Scientist: Our target is a phosphopantetheine-containing protein from Bacillaceae, or possibly one domain of it, and the binder is a 77-residue minibinder.

The target sequence is: MRKKINRSENVKNIETLNTDEQIRNTLLEILTNYINEDGEFIAEFIDSLDFIEVILSIESEFDVEFDDEMLTFESLADLDYLIGYIREKVSV

The starting binder is: SVEEELIKLIEKIAELLEEVAEGKVKTEEEKVEYIRALIRLLRELEEFMEENGISEEHPHVVRLKAILKKTKDELKQ

Backbone model:
């Protein structure tokens, strides 16, 4: 099941969740079975459907779309990089 | 019609999922293409549902979610 913010009207308030710490906390929830609190992977992204669900959950939580070239497992391998990427996508 | 467009989108997604479940996606290059195709179709479905007020409880959407879960479980075997 994809995790998402259950408030369509509150999408307009997503900007209050755009600090790096808030982004990190949301990502840790989405990736809870795959990474530890340090952002290091503790389980493999073995199947592509788990990866797709994670990508879509992130896109839904932050109301962004990953660029095509970022749709790789490597994009999720460095939490700090991912946080910066999401921050830029929501800052426009 | 809206119903015809919904079914068409869901059938495209289901076809890709069947190809994965049948083991037809073998190379890493094919996996990358499959991932991108599924993500784009699933984004398209989500937008279509939002624009047309289609519920997540719609019978075809519920069935697609069941197919997604089943395919995911099969891949973990």
């Amino acid at each position: 099941m994809r995790k998402k913010i259950n408030r369509s009207e509150n999408v307009k308030n997503i900007e209050t969740l755009n600090t790096d710490e808030q982004i990190r906390n949301t990502l840790l929830e989405i990736l809870t079975n795959y990474i530890n609190e340090d952002g290091e992977f503790i389980a493999e992204f073995i199947d592509s459907l788990d990866f797709i669900e994670v990508i879509l959950s992130i896109e839904s939580e932050f109301d962004v779309e990953f660029d095509d070239e970022m749709l790789t497992f490597e994009s999720l391998a460095d939490l700090d990089y991912l946080i910066g990427y999401i921050r830029e996508k929501v800052s426009v | 019609s809206v119903e015809e467009e919904l079914i068409k989108l869901i059938e495209k997604i289901a076809e890709l999922l069947e190809e994965v479940a049948e083991g037809k996606v073998k190379t890493e290059e094919e996996k990358v293409e499959y991932i991108r195709a599924l993500i784009r179709l699933l984004r398209e479905l989500e937008e279509f549902m939002e624009e047309n007020g289609i519920s997540e409880e719609h019978p075809h959407v519920v069935r697609l979610k069941a197919i997604l879960k089943k395919t995911k479980d099969e891949l973990k075997q």

Where do the two meet?

Colleague: At a mostly helical site, where the target's hydrophobic L49, F51, I52, L56 and L71 lie among its S48 and the acidic D47, D50, E53, E59, E65 and D68. The binder faces it mainly with helices 2 and 3. All structures and binding outcomes here are predictions, with no measured affinities behind them.

Scientist: Each step alters the running best, initially the starting binder. The first is R36F/R40M, or R36→F/R40→M, in helix 2. R36 rests against target D68 and L71, and R40 forms a salt bridge with that same aspartate. What happens?

Colleague: Predicted binding is essentially unchanged, so the starting binder stays. F36 touches the same residues, M40 has no lasting contact, and binder I39 loses target I55. The salt bridge may be dispensable, though the two substitutions could also offset each other.

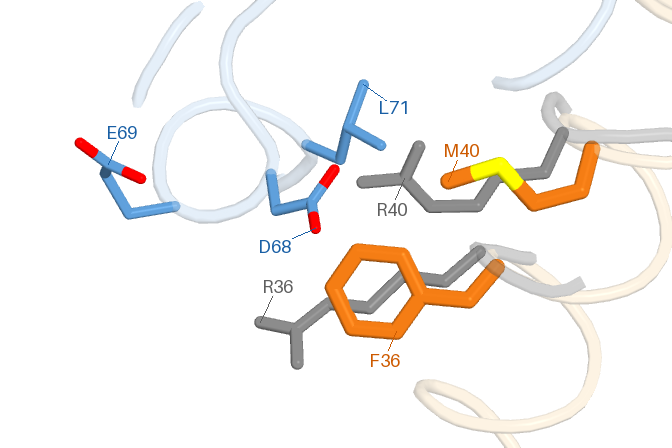
R36→F/R40→M near target D68, E69 and L71, with old side chains gray, new ones orange and target residues blue. The close-ups each come from a single predicted structure, whose polar contacts are dashed; the discussion ignores those that don't recur across predictions.

Scientist: What about I35→Y/R43→Y, also in helix 2? I35 lies against target S48, F51 and I52. R43 makes salt bridges with target E59 and E65 and a hydrogen bond to the backbone of target F66.

Colleague: Computed binding goes down sharply, and the pair is dropped. The binder cannot be placed reliably, so its new contacts are unknown. Tyrosine may crowd position 35, and it cannot supply arginine's charge at 43, but either or both could be responsible.

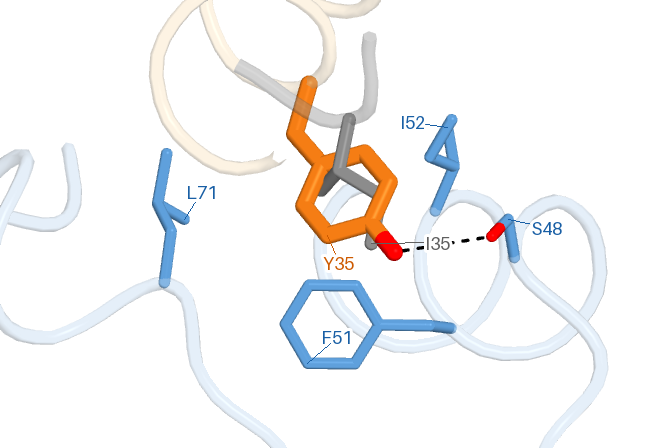
I35→Y with target S48, F51, I52 and L71.

Scientist: And R43→M/K72→R? R43 has those same partners, while K72, in helix 3, leans on target L49 and pairs with target D50.

Colleague: That brings a large predicted loss, again without a trustworthy pose, and the starting binder stays. Both this step and the previous one remove R43, which suggests that its polar network matters, although neither changes it alone.

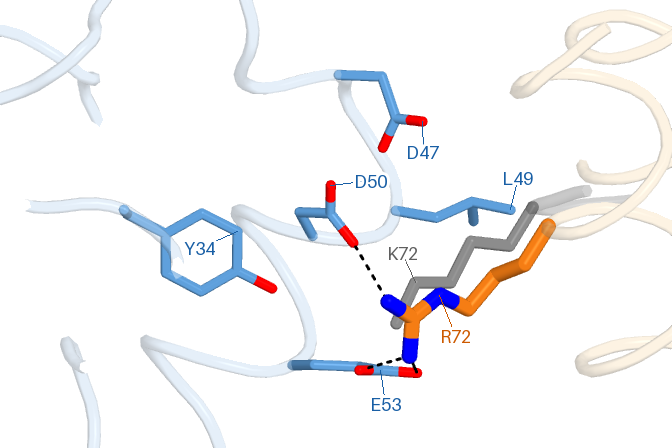
K72→R with the target's Y34, D47, L49, D50 and E53.

Scientist: Next is I39→V/L68→Y. In helix 2, I39 contacts target I52, I55 and L71; in helix 3, L68 only grazes target L49.

Colleague: Predicted binding is improved, and this becomes the running best. V39 keeps target I52 and L71 but gives up I55. Y68 lies against target L49 and E53 and hydrogen-bonds to that leucine's backbone. Tyrosine's longer reach and hydroxyl plausibly help, but the credit cannot be divided between the substitutions.

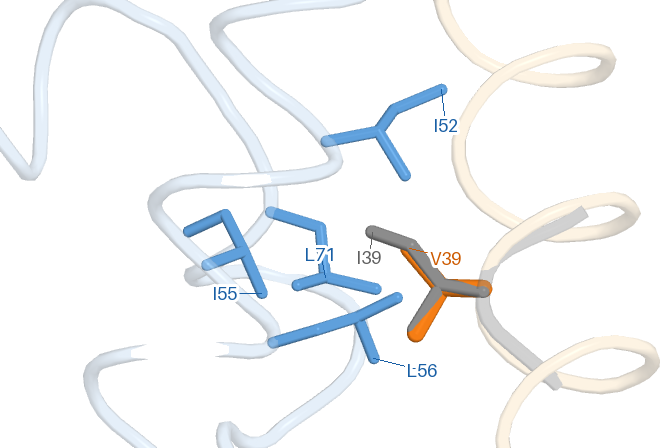
I39→V with target I52, I55, L56 and L71.

Scientist: How does T71→V fare? This helix 3 threonine sits against target L49.

Colleague: Computed binding holds about level, so T71 stays. Valine touches the same leucine, and binder R36 picks up contact with target L71. Threonine and valine are similar in shape, which may count for more here than polarity.

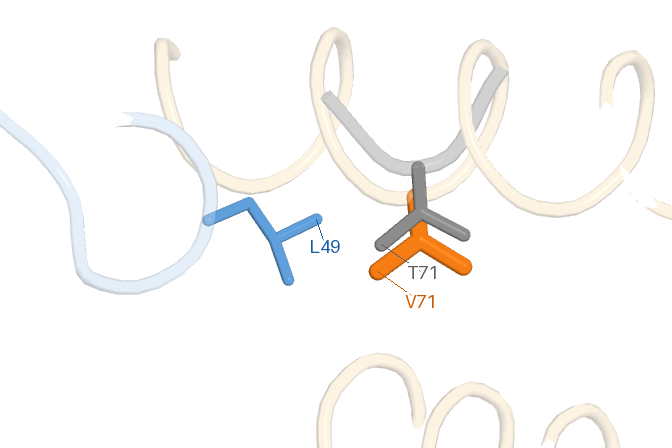
T71→V with target L49.

Scientist: Back in helix 2, what does I35→L do? In the running best, I35 touches target F51 and I52.

Colleague: It is predicted to diminish binding, and I35 is retained. Leucine keeps both partners and, along with binder R36, also reaches target L71, so the contacts do not explain the loss. Isoleucine's particular shape may fit this hydrophobic patch better.

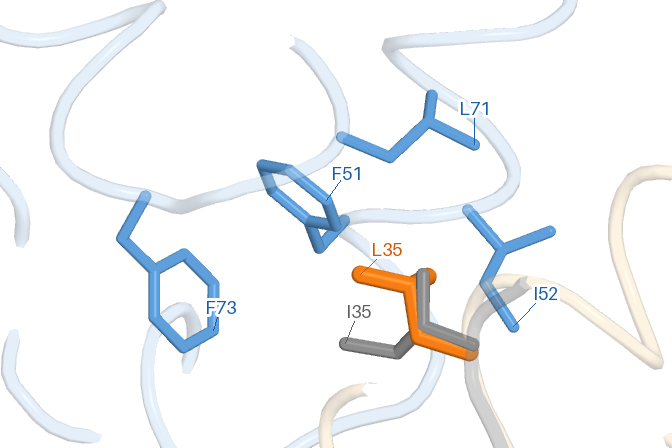
I35→L with target F51, I52, L71 and F73.

Scientist: Then comes K31→L, earlier in helix 2, where the lysine just brushes target F73.

Colleague: Predicted binding is about the same, and the substitution is not kept. L31 only skims target S48. Binder Y68 loses its hydrogen bond to target L49, and binder K72 its contact with that residue. A hydrophobic side chain seems to find little to hold here.

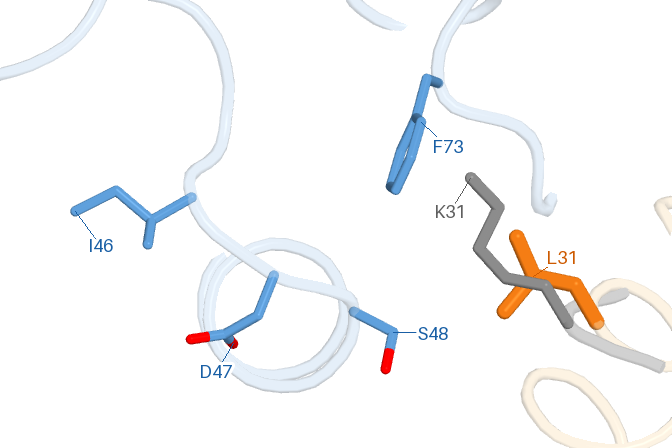
K31→L with target I46, D47, S48 and F73.

Scientist: What of R36→I? At this point R36 rests on target D68 and hydrogen-bonds to its backbone.

Colleague: There is a predicted gain, and I36 joins the running best. It stays against target D68 without the hydrogen bond, while binder Y34 gains one to target S48. A compact nonpolar side chain may let helix 2 settle better. The bulkier phenylalanine brought no gain, though it came with another substitution.

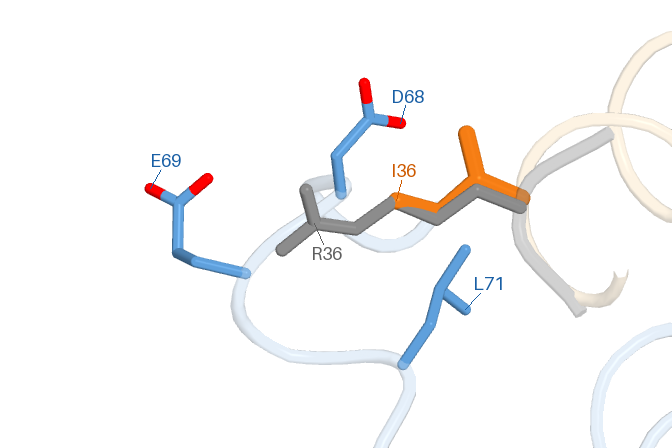
R36→I with target D68, E69 and L71.

Scientist: And K31→E? The lysine now makes only glancing contact with target S48 and F73.

Colleague: Computed binding goes up, so E31 is carried forward. It fits against target S48. Removing a positive charge is probably not the whole explanation, since leucine did that too; glutamate may better suit the polar surroundings of this serine.

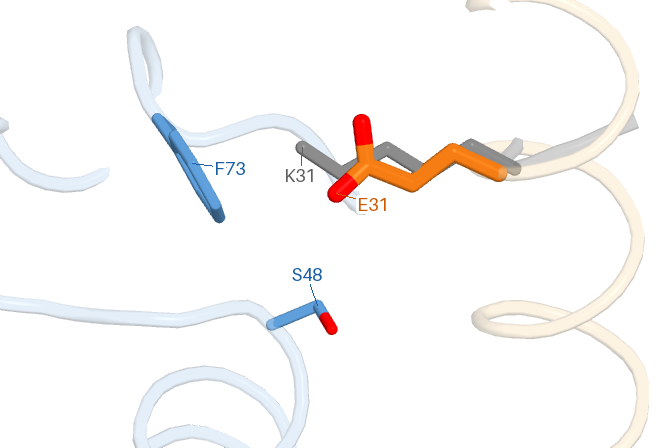
K31→E with target S48 and F73.

Scientist: Over in helix 1, V20 has no consistent contact with the target. What follows from V20→R?

Colleague: The predicted effect is strongly negative, and V20 stays. R20 grazes target S48, while binder Y34 loses both its packing and its hydrogen bond there. Binder K76 gains contact with target I46. The long arginine probably disturbs the way Y34 meets the target.

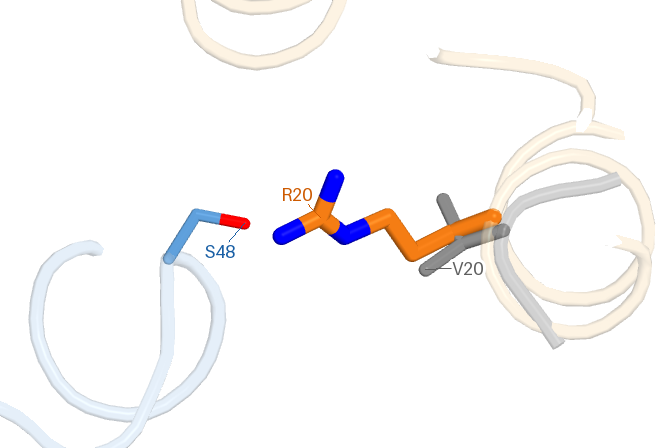
V20→R with target S48.

Scientist: How about L38→A? This helix 2 leucine presses against target I52.

Colleague: Predicted binding is reduced, so L38 remains. Alanine scarcely reaches target I52, which binder Y34 now touches while losing its hydrogen bond to target S48. Binder Y68 switches its hydrogen bond from target L49 to target E53, and binder K76 loses a salt bridge with target D50. The small side chain likely leaves a gap that shifts the interface.

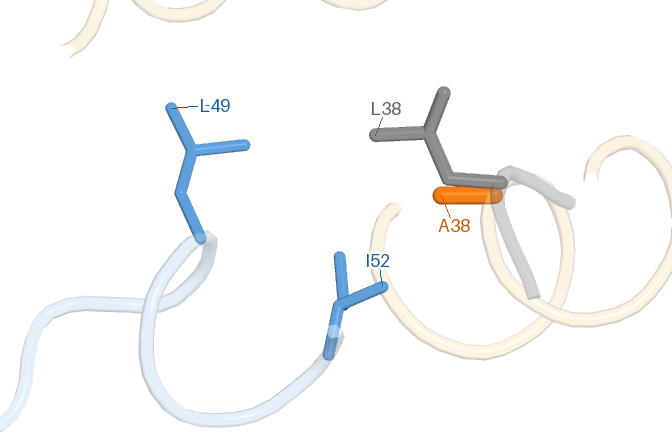
L38→A with target L49 and I52.

Scientist: Further along helix 2 is E46→V. The glutamate makes only faint contact with target L56.

Colleague: Computed binding goes down, and valine is set aside. V46 has no stable target contact. Binder K72 and K76 lose their salt bridges to target E53 and D50, respectively, although binder Y68 gains a hydrogen bond to target E53. The effect looks indirect, perhaps reflecting valine's lower tendency to form helices.

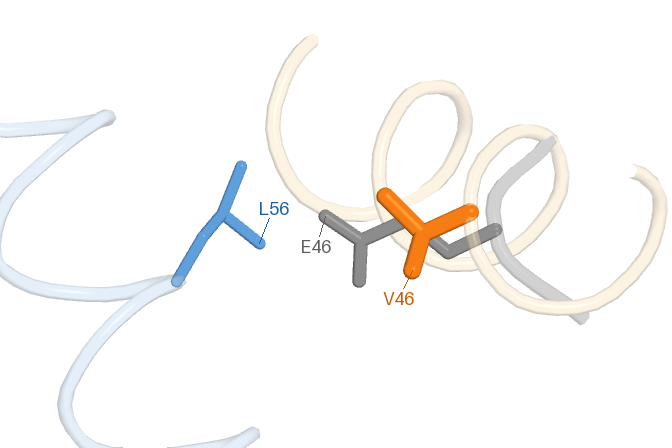
E46→V with target L56.

Scientist: What happens with E31→T, given that E31 sits against target S48?

Colleague: The result is a predicted loss, so E31 stays. Threonine makes no persistent target contact, and binder K72 loses target L49, though Y68 gains a hydrogen bond to target E53 and L75 meets target D47. Threonine may be too short; among the residues tried here, glutamate seems to combine reach and polarity best.

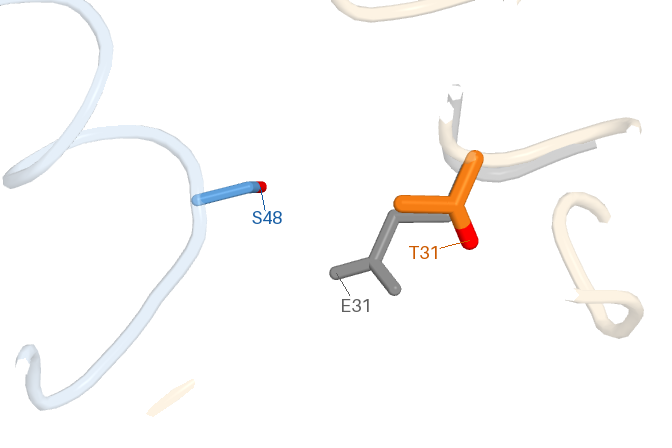
E31→T with target S48.

Scientist: And L17→E in helix 1, where the leucine lies against target L49?

Colleague: Predicted binding is greatly reduced, and L17 is kept. E17 hardly reaches target L49. Binder Y34 loses its hydrogen bond to target S48, while Y68 gains one to target E53. Putting a carboxylate beside a hydrophobic side chain likely sacrifices packing and costs the charge some of its water.

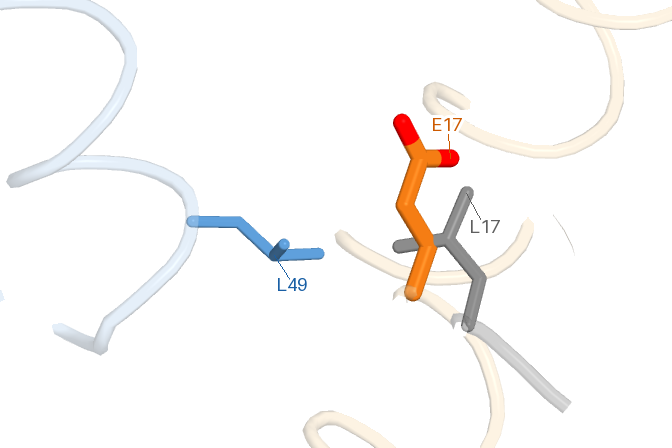
L17→E with target L49.

Scientist: Next is E47→D/K76→R. E47, in helix 2, sits near the similarly charged target E65, and K76, in helix 3, pairs with target D50.

Colleague: Computed binding shows no clear change, and neither is adopted. D47 has no regular target contact, and R76 forms salt bridges with both target D47 and D50. That looks favorable, but charge interactions at the edge of the site may be too screened by water to matter much.

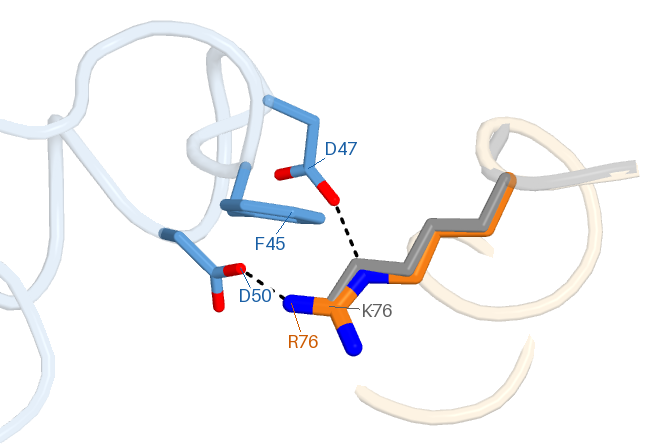
K76→R with target F45, D47 and D50, the old binder overlaid on the new pose.

Scientist: What about V20→R/K65→L, in helices 1 and 3? Neither original residue keeps contact with the target.

Colleague: The pair is predicted to diminish binding greatly and is discarded. R20 hydrogen-bonds to target S48, as does binder E31, while L65 finds no partner. Binder Y68 and L75 add interactions with target E53 and D47, but Y34 again loses its hold on target S48, and K76 its bridge to target D50. Since V20→R alone gives a large loss too, arginine is the likely cause, despite the new hydrogen bonds.

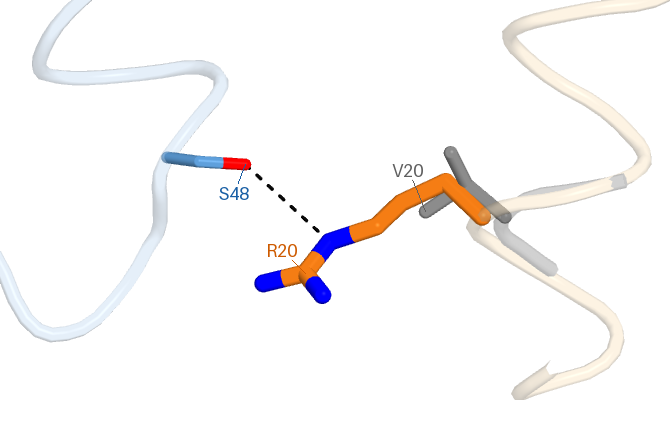
V20→R, from V20→R/K65→L, with target S48.

Scientist: How does V39→L turn out? V39 nestles against target I52 and L71.

Colleague: Computed binding goes down steeply, so V39 stays. Leucine keeps target L71 and reaches target I55 and L56, but loses target I52. Valine and isoleucine both branch close to the backbone and both touch that residue, so their shape may be what this position needs.

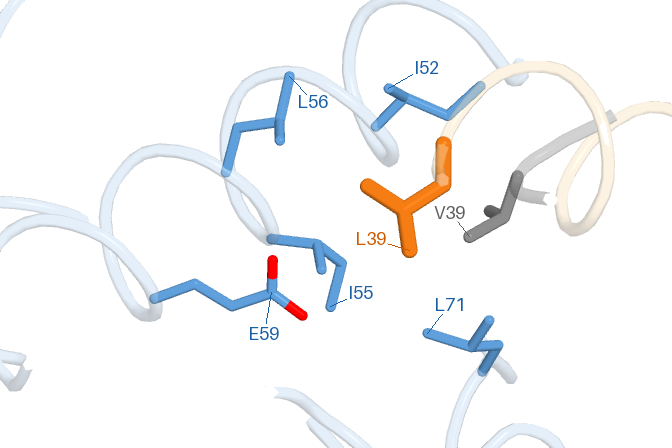
V39→L with target I52, I55, L56, E59 and L71.

Scientist: And E15→A, at a helix 1 position without sustained target contact?

Colleague: The predicted effect is roughly neutral, and E15 remains. Alanine does not engage the target either, as expected for a position outside the interface.

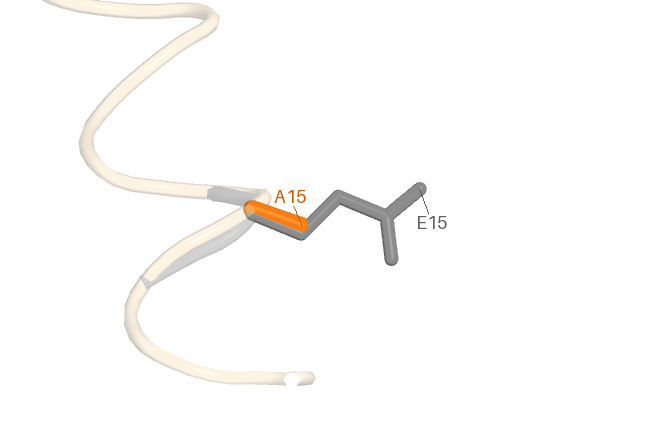
E15→A, with no target residue near enough to draw.

Scientist: Which design comes out best overall?

Colleague: The one carrying K31→E/R36→I/I39→V/L68→Y. Its predicted binding is greatly improved over the start, and its interface is modelled with confidence.

Its sequence is: SVEEELIKLIEKIAELLEEVAEGKVKTEEEEVEYIIALVRLLRELEEFMEENGISEEHPHVVRLKAIYKKTKDELKQ

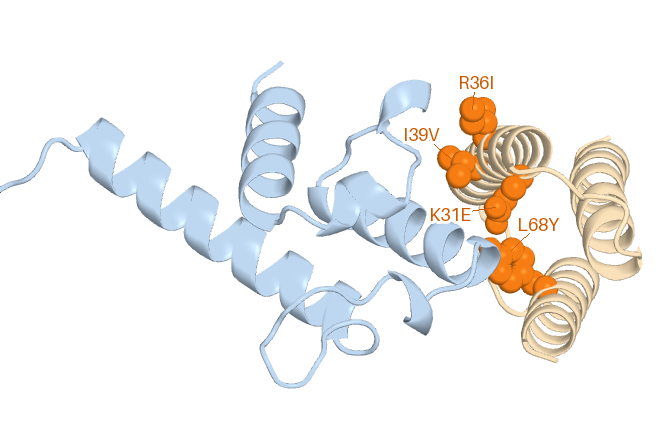
The whole final complex, with the target pale blue, the binder pale orange and side chains that differ from the start as orange spheres.

Scientist: So what does this target want from a binder?

Colleague: The predictions favor a closely fitted hydrophobic center. Binder I35, L38 and V39 gather around target I52, with L42 against target L56, while L17, Y68, T71 and L75 surround target L49. Shape appears to matter: isoleucine is preferred to leucine at 35, valine to leucine at 39, and leucine to alanine at 38. Tyrosine at 68 adds packing and a hydrogen bond, though its predicted benefit is seen only together with V39.

Around that center, they favor isoleucine at 36, and glutamate at 31 with tyrosine at 34 against target S48. Positive side chains face the acidic rim: R43, probably the important one, meets target E59 and E65, K72 and K76 meet target D50, and R40 meets target D68. The predictions argue against glutamate at 17, arginine at 20, valine at 46 and, less directly, replacing R43. An extra hydrogen bond or salt bridge does not ensure a predicted gain, especially when existing packing is lost.